Side-chain replacements in a minibinder against a YdhG-like protein

The target was a YdhG-like domain-containing protein from Mucilaginibacter.

Target sequence: MTIADHLNQQETARIPLMSELHRVILKNDTTVIATVGSMMGKQMILYTDRGSFKYGLAGSKDHITLHVLPIYGNALLHARYVELLPNAKLQKGCINFKNEAQMPLEIAAQLIADCAGIDMIAIRQNYLDKKKK

Starting binder sequence: GSKLKLLKSADINLDDLNDKNLKKLLKKFPKYKDKIKKAVKKAKKEVKKEAKKGYNFAMVIDPLGDKMLIEVWAQYDEDDKKYYAQVYIYKEN

Predicted structure:
């Protein structure tokens, strides 16, 4: 399944926003590649760096979910986007929203740009290095 | 440079005792079978605890030994009303 095929299967009203978010992610983080795949029981667009998950974009019944692994466990970054996205529902590592008013594309671009320099494989390597001591 | 490499990922239905992808994962890593099962069970427990707080996601990360680690993400899918997990197994070269 291609990215375009996946996007065209989404609820019609969401296709423009999800398509623009896909472009924003790839434009603002050049370290990831995008594929359609299954994660946690849901087909979505997966954005991976060297095979490791970094972002995900999924449609649900009542909202769109943007998975942003770099904000999980990053208190400063998480707090910044709680303030910048007051009309979205921020969880620990993902953001739920219904429309562009709740997820403005300019803020999404800023979010991905802030995350682009965060190396999730390096974080896991550091965890493993600490456990060897 | 990071030496860590993703060896395998698996998408698991936590509400299916006979989940095909979990069975395949355990067959691929028989030495770590008990540790993998424990991490998956812990992630299921944690996501149910997070659901009581209004969150639908939890993450567990544990060493497997032999320069390997397991990371399990668990989520409650509101559309299906089921618990799912994604398992990642990494190894340092």
């Amino acid at each position: 399944m291609t990215i375009a095929d996946h996007l065209n299967q989404q609820e019609t009203a969401r296709i423009p926003l999800m398509s623009e978010l896909h472009r924003v992610i790839l434009k603002n983080d050049t370290t990831v590649i995008a594929t359609v795949g299954s994660m946690m029981g849901k087909q979505m667009i997966l954005y991976t760096d060297r095979g490791s998950f970094k972002y995900g974009l999924a449609g649900s019944k009542d909202h769109i979910t943007l998975h942003v692994l770099p904000i999980y466990g990053n208190a400063l970054l998480h707090a910044r986007y709680v303030e910048l996205l007051p009309n979205a529902k921020l969880q620990k590592g993902c953001i739920n929203f219904k429309n562009e008013a709740q997820m403005p594309l300019e803020i999404a671009a800023q979010l991905i740009a802030d995350c682009a320099g965060i190396d999730m494989i390096a974080i896991r390597q550091n965890y493993l290095d600490k456990k060897k001591k | 440079g990071s030496k860590l490499k993703l060896l395998k990922s698996a998408d698991i239905n936590l509400d299916d005792l006979n989940d095909k992808n979990l069975k395949k994962l355990l067959k691929k890593f028989p030495k770590y079978k008990d540790k993998i099962k424990k991490a998956v069970k812990k992630a299921k427990k944690e996501v149910k605890k997070e659901a009581k707080k209004g969150y639908n996601f939890a993450m567990v990360i544990d060493p497997l030994g032999d320069k390997m680690l397991i990371e399990v993400w668990a989520q409650y899918d509101e559309d299906d009303k089921k618990y799912y997990a994604q398992v990642y197994i990494y190894k340092e070269n």

All structures and binding outcomes described here were computational predictions, and none came from an assay.

In the first trial, predicted binding after Ser2→Lys/Glu50→Phe was worse than that of the parent, the starting design. Ser2, in the binder's N-terminal loop, had hydrogen-bonded to target Gln125, whereas lysine lost this bond and lay near the like charge of target Lys132. In the binder's second helix, phenylalanine rested against target Lys92 but could not keep the salt bridge made by Glu50. Either change could have been responsible.

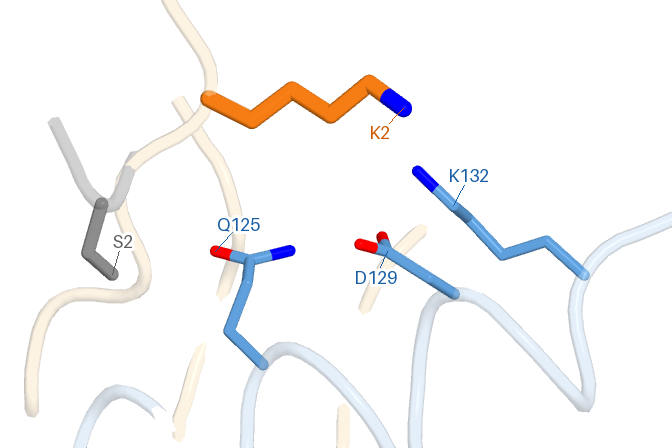
Ser2→Lys with target Gln125, Asp129 and Lys132, the old binder laid onto the new pose, showing the old side chain in gray, the new one in orange and target residues in blue. In every panel, a dashed line is a polar contact in that particular model; the description keeps to bonds found in a majority of the models.

The Ser2→Leu variant was predicted to bind less strongly than the parent. Leucine exchanged the hydrogen bond to target Gln125 for packing against target Ile121, Ala122 and Gln125. The added nonpolar contact apparently did not compensate for losing a small polar residue.

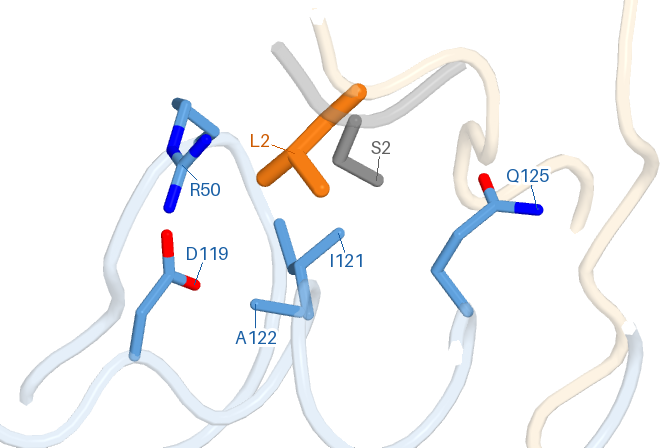
Ser2→Leu with target Ile121, Ala122 and Gln125.

Leu4→Glu was predicted to disfavor complex formation strongly. In the binder's first strand, Leu4 had lain against target Arg124 and Gln125, with a backbone hydrogen bond to the latter. Glutamate kept only a contact with target Ile121. Binder Pro63 and Leu69 also lost their packing on this target helix, although binder Asp62 gained a salt bridge with target Lys131. A carboxylate was probably ill suited to a site where leucine had covered the nonpolar parts of long side chains.

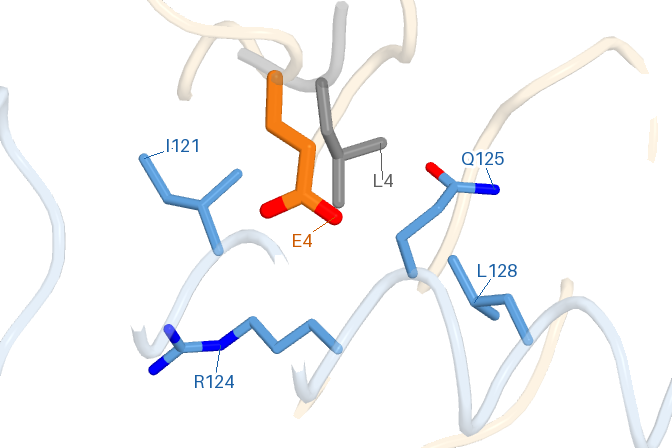
Leu4→Glu with target Ile121, Arg124, Gln125 and Leu128.

The computed verdict on Leu4→Phe/Phe57→Tyr was greatly reduced binding. Phenylalanine at position 4 touched target Ile121, Arg124, Gln125 and Leu128, but the backbone hydrogen bond to Gln125 disappeared, as did the contact of binder Pro63 with target Tyr127. In the second strand, Tyr57 retained the packing on target Met40 and Tyr72 and also reached target Leu69 and Gly93. The extra bulk may have disturbed the fit, though its source could not be narrowed to one position.

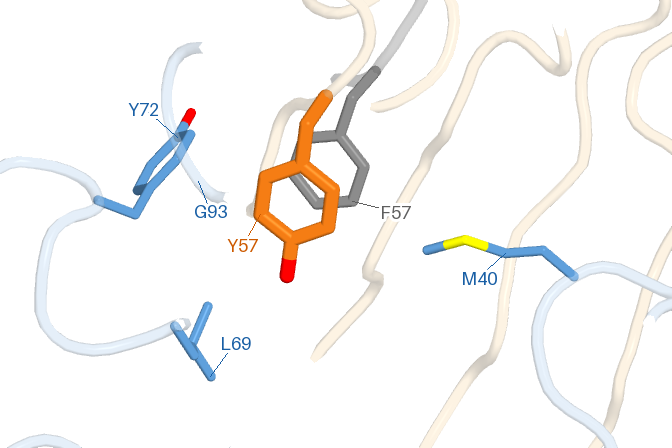
Phe57→Tyr with target Met40, Leu69, Tyr72 and Gly93.

Modelled binding after Leu4→Met/Gln75→His fell below that of the parent. Methionine preserved the backbone hydrogen bond to target Gln125 but shifted its packing from target Arg124 to Leu128. Histidine, in the third strand, lay against target Met40 as glutamine had. Each variant at position 4 had now lost ground, suggesting that leucine's compact shape suited the site, although only glutamate had been tried alone.

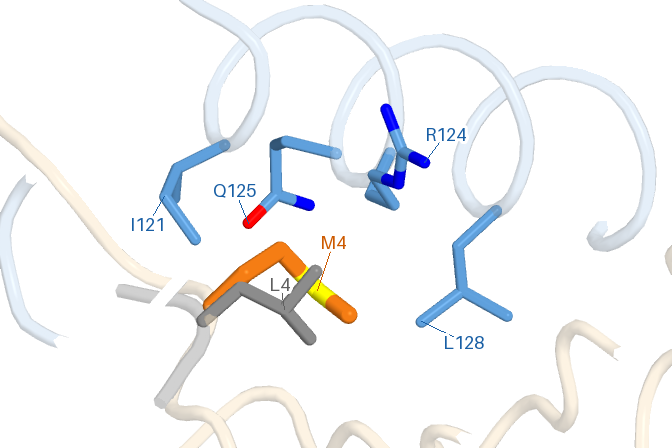
Leu4→Met with target Ile121, Arg124, Gln125 and Leu128.

The Glu71→Tyr/Ala74→Leu variant was expected to bind more weakly than the parent. Glu71, in the third strand, had formed a salt bridge with target Arg124, which tyrosine replaced with packing alone. Ala74 had grazed target Met40, and leucine made no lasting contact with the target. Binder Asp11, Phe57 and Gln86 also lost interactions with Met40, so both the missing charge pair and this loosening were plausible causes.

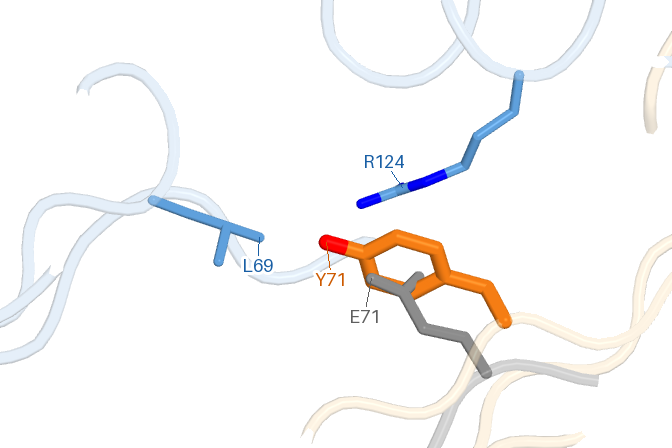
Glu71→Tyr with target Leu69 and Arg124.

Glu71→Lys/Ala74→Gly was predicted to hinder complex formation severely. The complex could not be modelled reliably, so no new contacts could be described. Lysine put a positive charge where glutamate had paired with target Arg124, and glycine tends to destabilize strands. Both variants at position 71 were consistent with a need for the acid, but each also changed position 74.

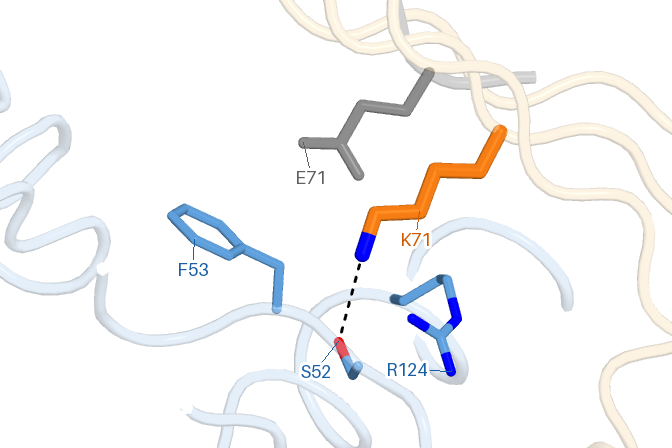
Glu71→Lys with target Ser52, Phe53 and Arg124.

For Glu78→Asp, the computed verdict was essentially unchanged binding, and the parent was retained. This loop residue had only brushed target His63, and the shorter aspartate made no persistent contact. Trimming a peripheral side chain while keeping its charge seemed to matter little.

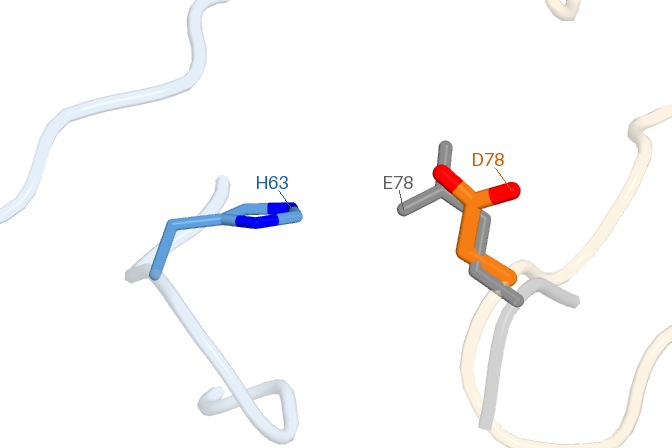
Glu78→Asp with target His63.

Predicted binding after Trp73→Leu was better than that of the parent. In the third strand, tryptophan had packed against target Met39, Phe53 and Leu69, and leucine kept the contacts with Met39 and Phe53. Elsewhere, binder Asn56 gained a hydrogen bond to target Gln91, binder Met59 a backbone hydrogen bond to target Tyr72, and binder Tyr88 a contact with target Met39. The smaller hydrophobic residue may have let the surrounding sheet settle more closely. This variant became the parent.

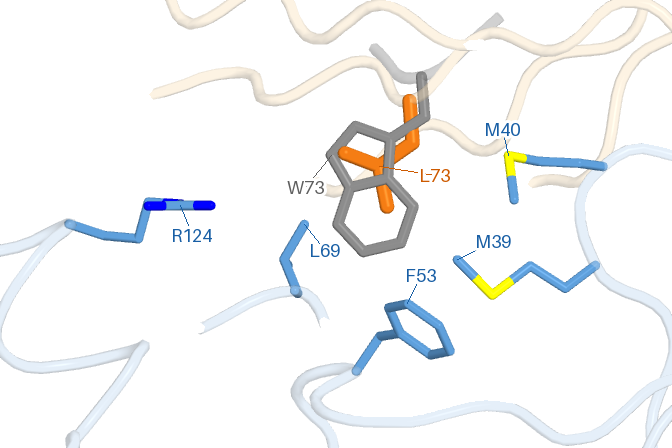
Trp73→Leu with target Met39, Phe53 and Leu69.

The Leu64→Gln variant was predicted to bind about as strongly as the new parent and was not adopted. Leucine, in the second strand, had no stable contact with the target, and glutamine only skimmed target Leu128. Binder Pro63 and Glu92 gained packing on Leu128, while binder Ile61 and Leu69 lost interactions with target Tyr127. These shifts may have offset each other.

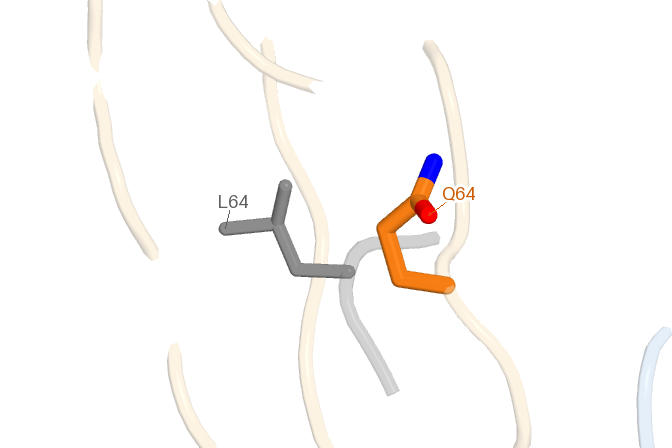
Leu64→Gln, with no target residue near enough to be drawn.

Leu69→Gln in the binder was predicted to disfavor complex formation markedly. This third-strand leucine had packed against target Arg124 and Tyr127. Glutamine instead hydrogen-bonded to the backbone of target Arg124 and Leu128 and leaned on Leu128, while binder Ile61 lost its backbone hydrogen bond to target Tyr127 and binder Leu73 its contact with target Met39. An amide must shed water to be buried, and its new bonds apparently could not substitute for hydrophobic packing.

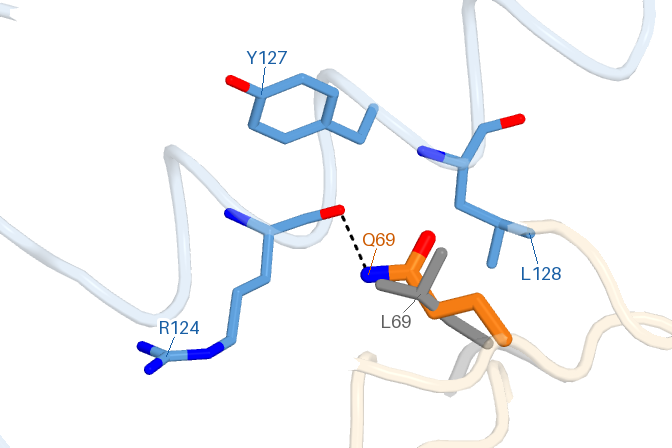
Binder Leu69→Gln with target Arg124, Tyr127 and Leu128.

The modelled verdict on Gly65→Asp was little change in binding, and the parent stood. Glycine, in the second strand, had made no consistent contact, and aspartate came only marginally within reach of target Leu128. The added charge probably remained in solvent.

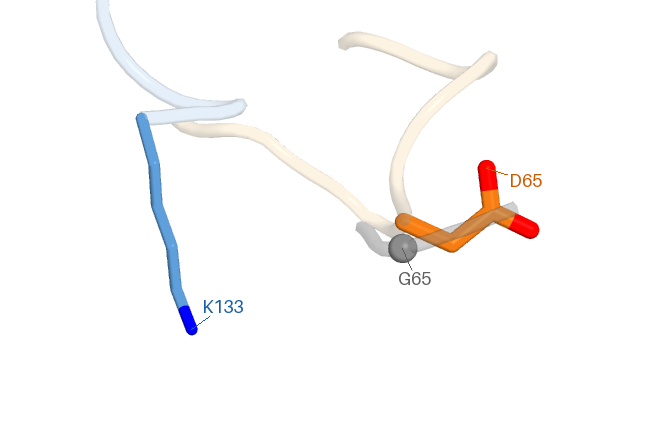
Gly65→Asp with target Lys133.

Computed binding after Ser2→Tyr/Asp79→Trp was poorer than that of the parent. In this parent Ser2 touched the target only lightly, and tyrosine packed against target Ala122 and Gln125. In a binder loop, tryptophan kept the packing of Asp79 on target Ser60 and Lys61 but gave up its salt bridge with target Lys42 and its hydrogen bond to the backbone of Lys61. These losses offered one explanation, but every larger residue at position 2 had also accompanied a decline.

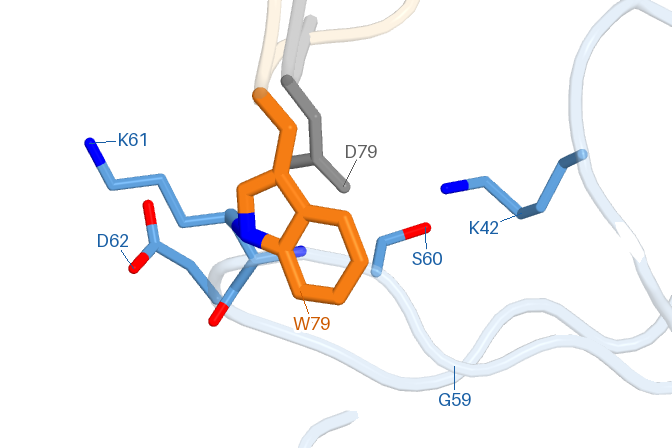
Asp79→Trp with target Lys42, Ser60 and Lys61.

The Glu92→Gln variant was predicted to bind less tightly than the parent. Glu92, in the fourth strand, had hydrogen-bonded to target Gln125 while lying near the like charge of target Asp129. Glutamine kept the bond, added packing on Gln125 and removed the repulsion, so the contacts did not explain the result. Attraction to target Lys132, a salt-bridge partner in the starting design, may have contributed to the preference for glutamate.

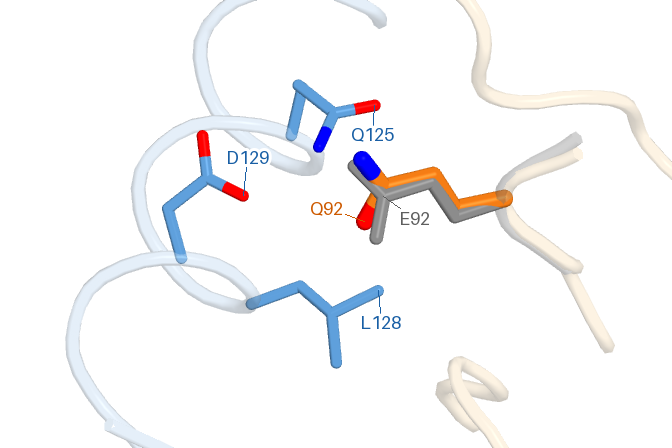
Glu92→Gln with target Gln125, Leu128 and Asp129.

Phe57→Met/Asp62→Ala was predicted to favor complex formation. Methionine kept the contact with target Tyr72 and exchanged target Met40 for Lys92 and Gly93, while position 62, also in the second strand, barely reached target Tyr127 before or after. Binder Leu69 and Glu92 gained packing on target Leu128, though Leu69 left Tyr127, and binder Gly54 and Asn56 lost hydrogen bonds to target Lys89 and Gln91, respectively. A flexible side chain may have fitted better at position 57, but the effect of removing the charge at 62 could not be separated. Both replacements were carried forward.

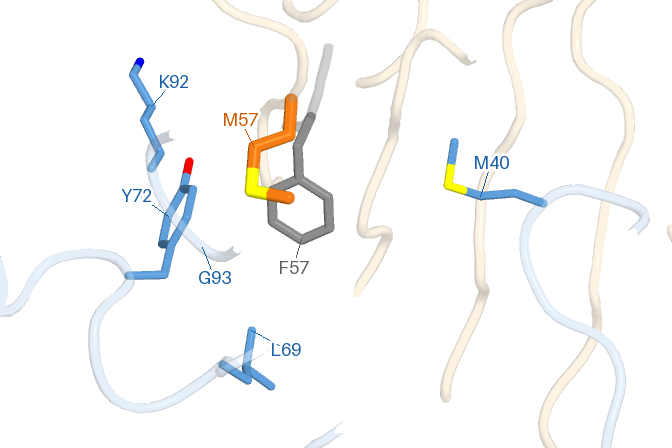
Phe57→Met with target Met40, Tyr72, Lys92 and Gly93.

The computed verdict on Asn56→Ser/Ile61→Met was roughly unchanged binding, and neither replacement was kept. Serine, in the loop before the second strand, retained the backbone hydrogen bond to target Gln91 but lost the packing against it. Methionine reproduced both the packing and the backbone hydrogen bond of Ile61 with target Tyr127. Bonds made by the binder's main chain can survive a change of side chain, which may explain the tolerance.

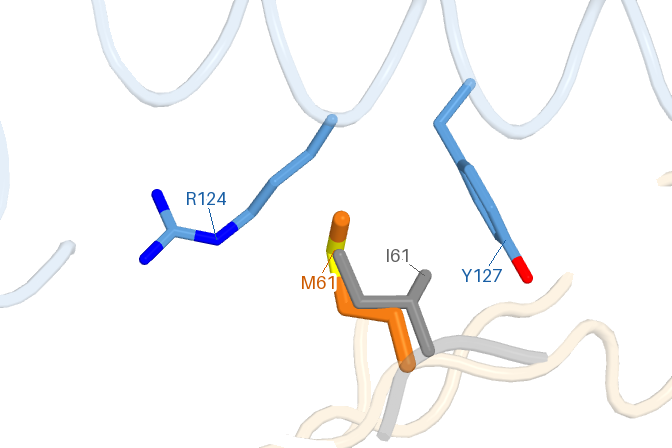
Ile61→Met with target Arg124 and Tyr127.

The best design overall carried Phe57→Met/Asp62→Ala/Trp73→Leu. It was predicted to bind far better than the starting design, and its interface was modelled with confidence.

Final binder sequence: GSKLKLLKSADINLDDLNDKNLKKLLKKFPKYKDKIKKAVKKAKKEVKKEAKKGYNMAMVIAPLGDKMLIEVLAQYDEDDKKYYAQVYIYKEN

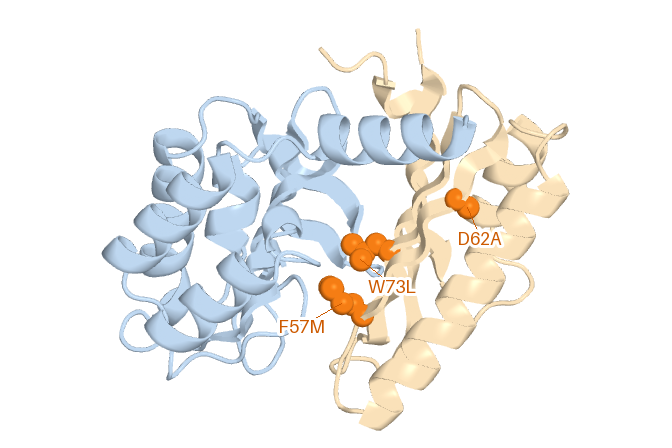
The whole final complex, with the target in pale blue, the binder in pale orange and the side chains that differ from the start as orange spheres.

Taken together, the predictions favored hydrophobic side chains of moderate size against this target. Binder Leu4 and Leu69 covered the target helix bearing Arg124, Gln125 and Leu128, and a charged or polar replacement at these positions was very costly. Ile61 and Pro63 lay against target Tyr127. Leucine was preferred to tryptophan at binder position 73, near target Met39 and Phe53, and methionine at 57, beside target Tyr72, was favored in combination with Ala62. Binder Asp11, Tyr84, Gln86, Tyr88 and Tyr90 also lined the interface but were never varied.

Around this packing, the predictions favored keeping acids opposite the target's basic residues: binder Glu50 with Lys92, Glu71 with Arg124, Asp79 with Lys42 and Glu92 with Lys132. Only Glu92 was replaced in isolation, so the support for the others was indirect. Position 2 fared best as a small serine, while positions 64, 65 and 78 tolerated the polar replacements tried. The changes to avoid, on these predictions, were polar groups in place of the interface leucines, loss or reversal of the paired charges, and bulk added merely to enlarge the contact surface.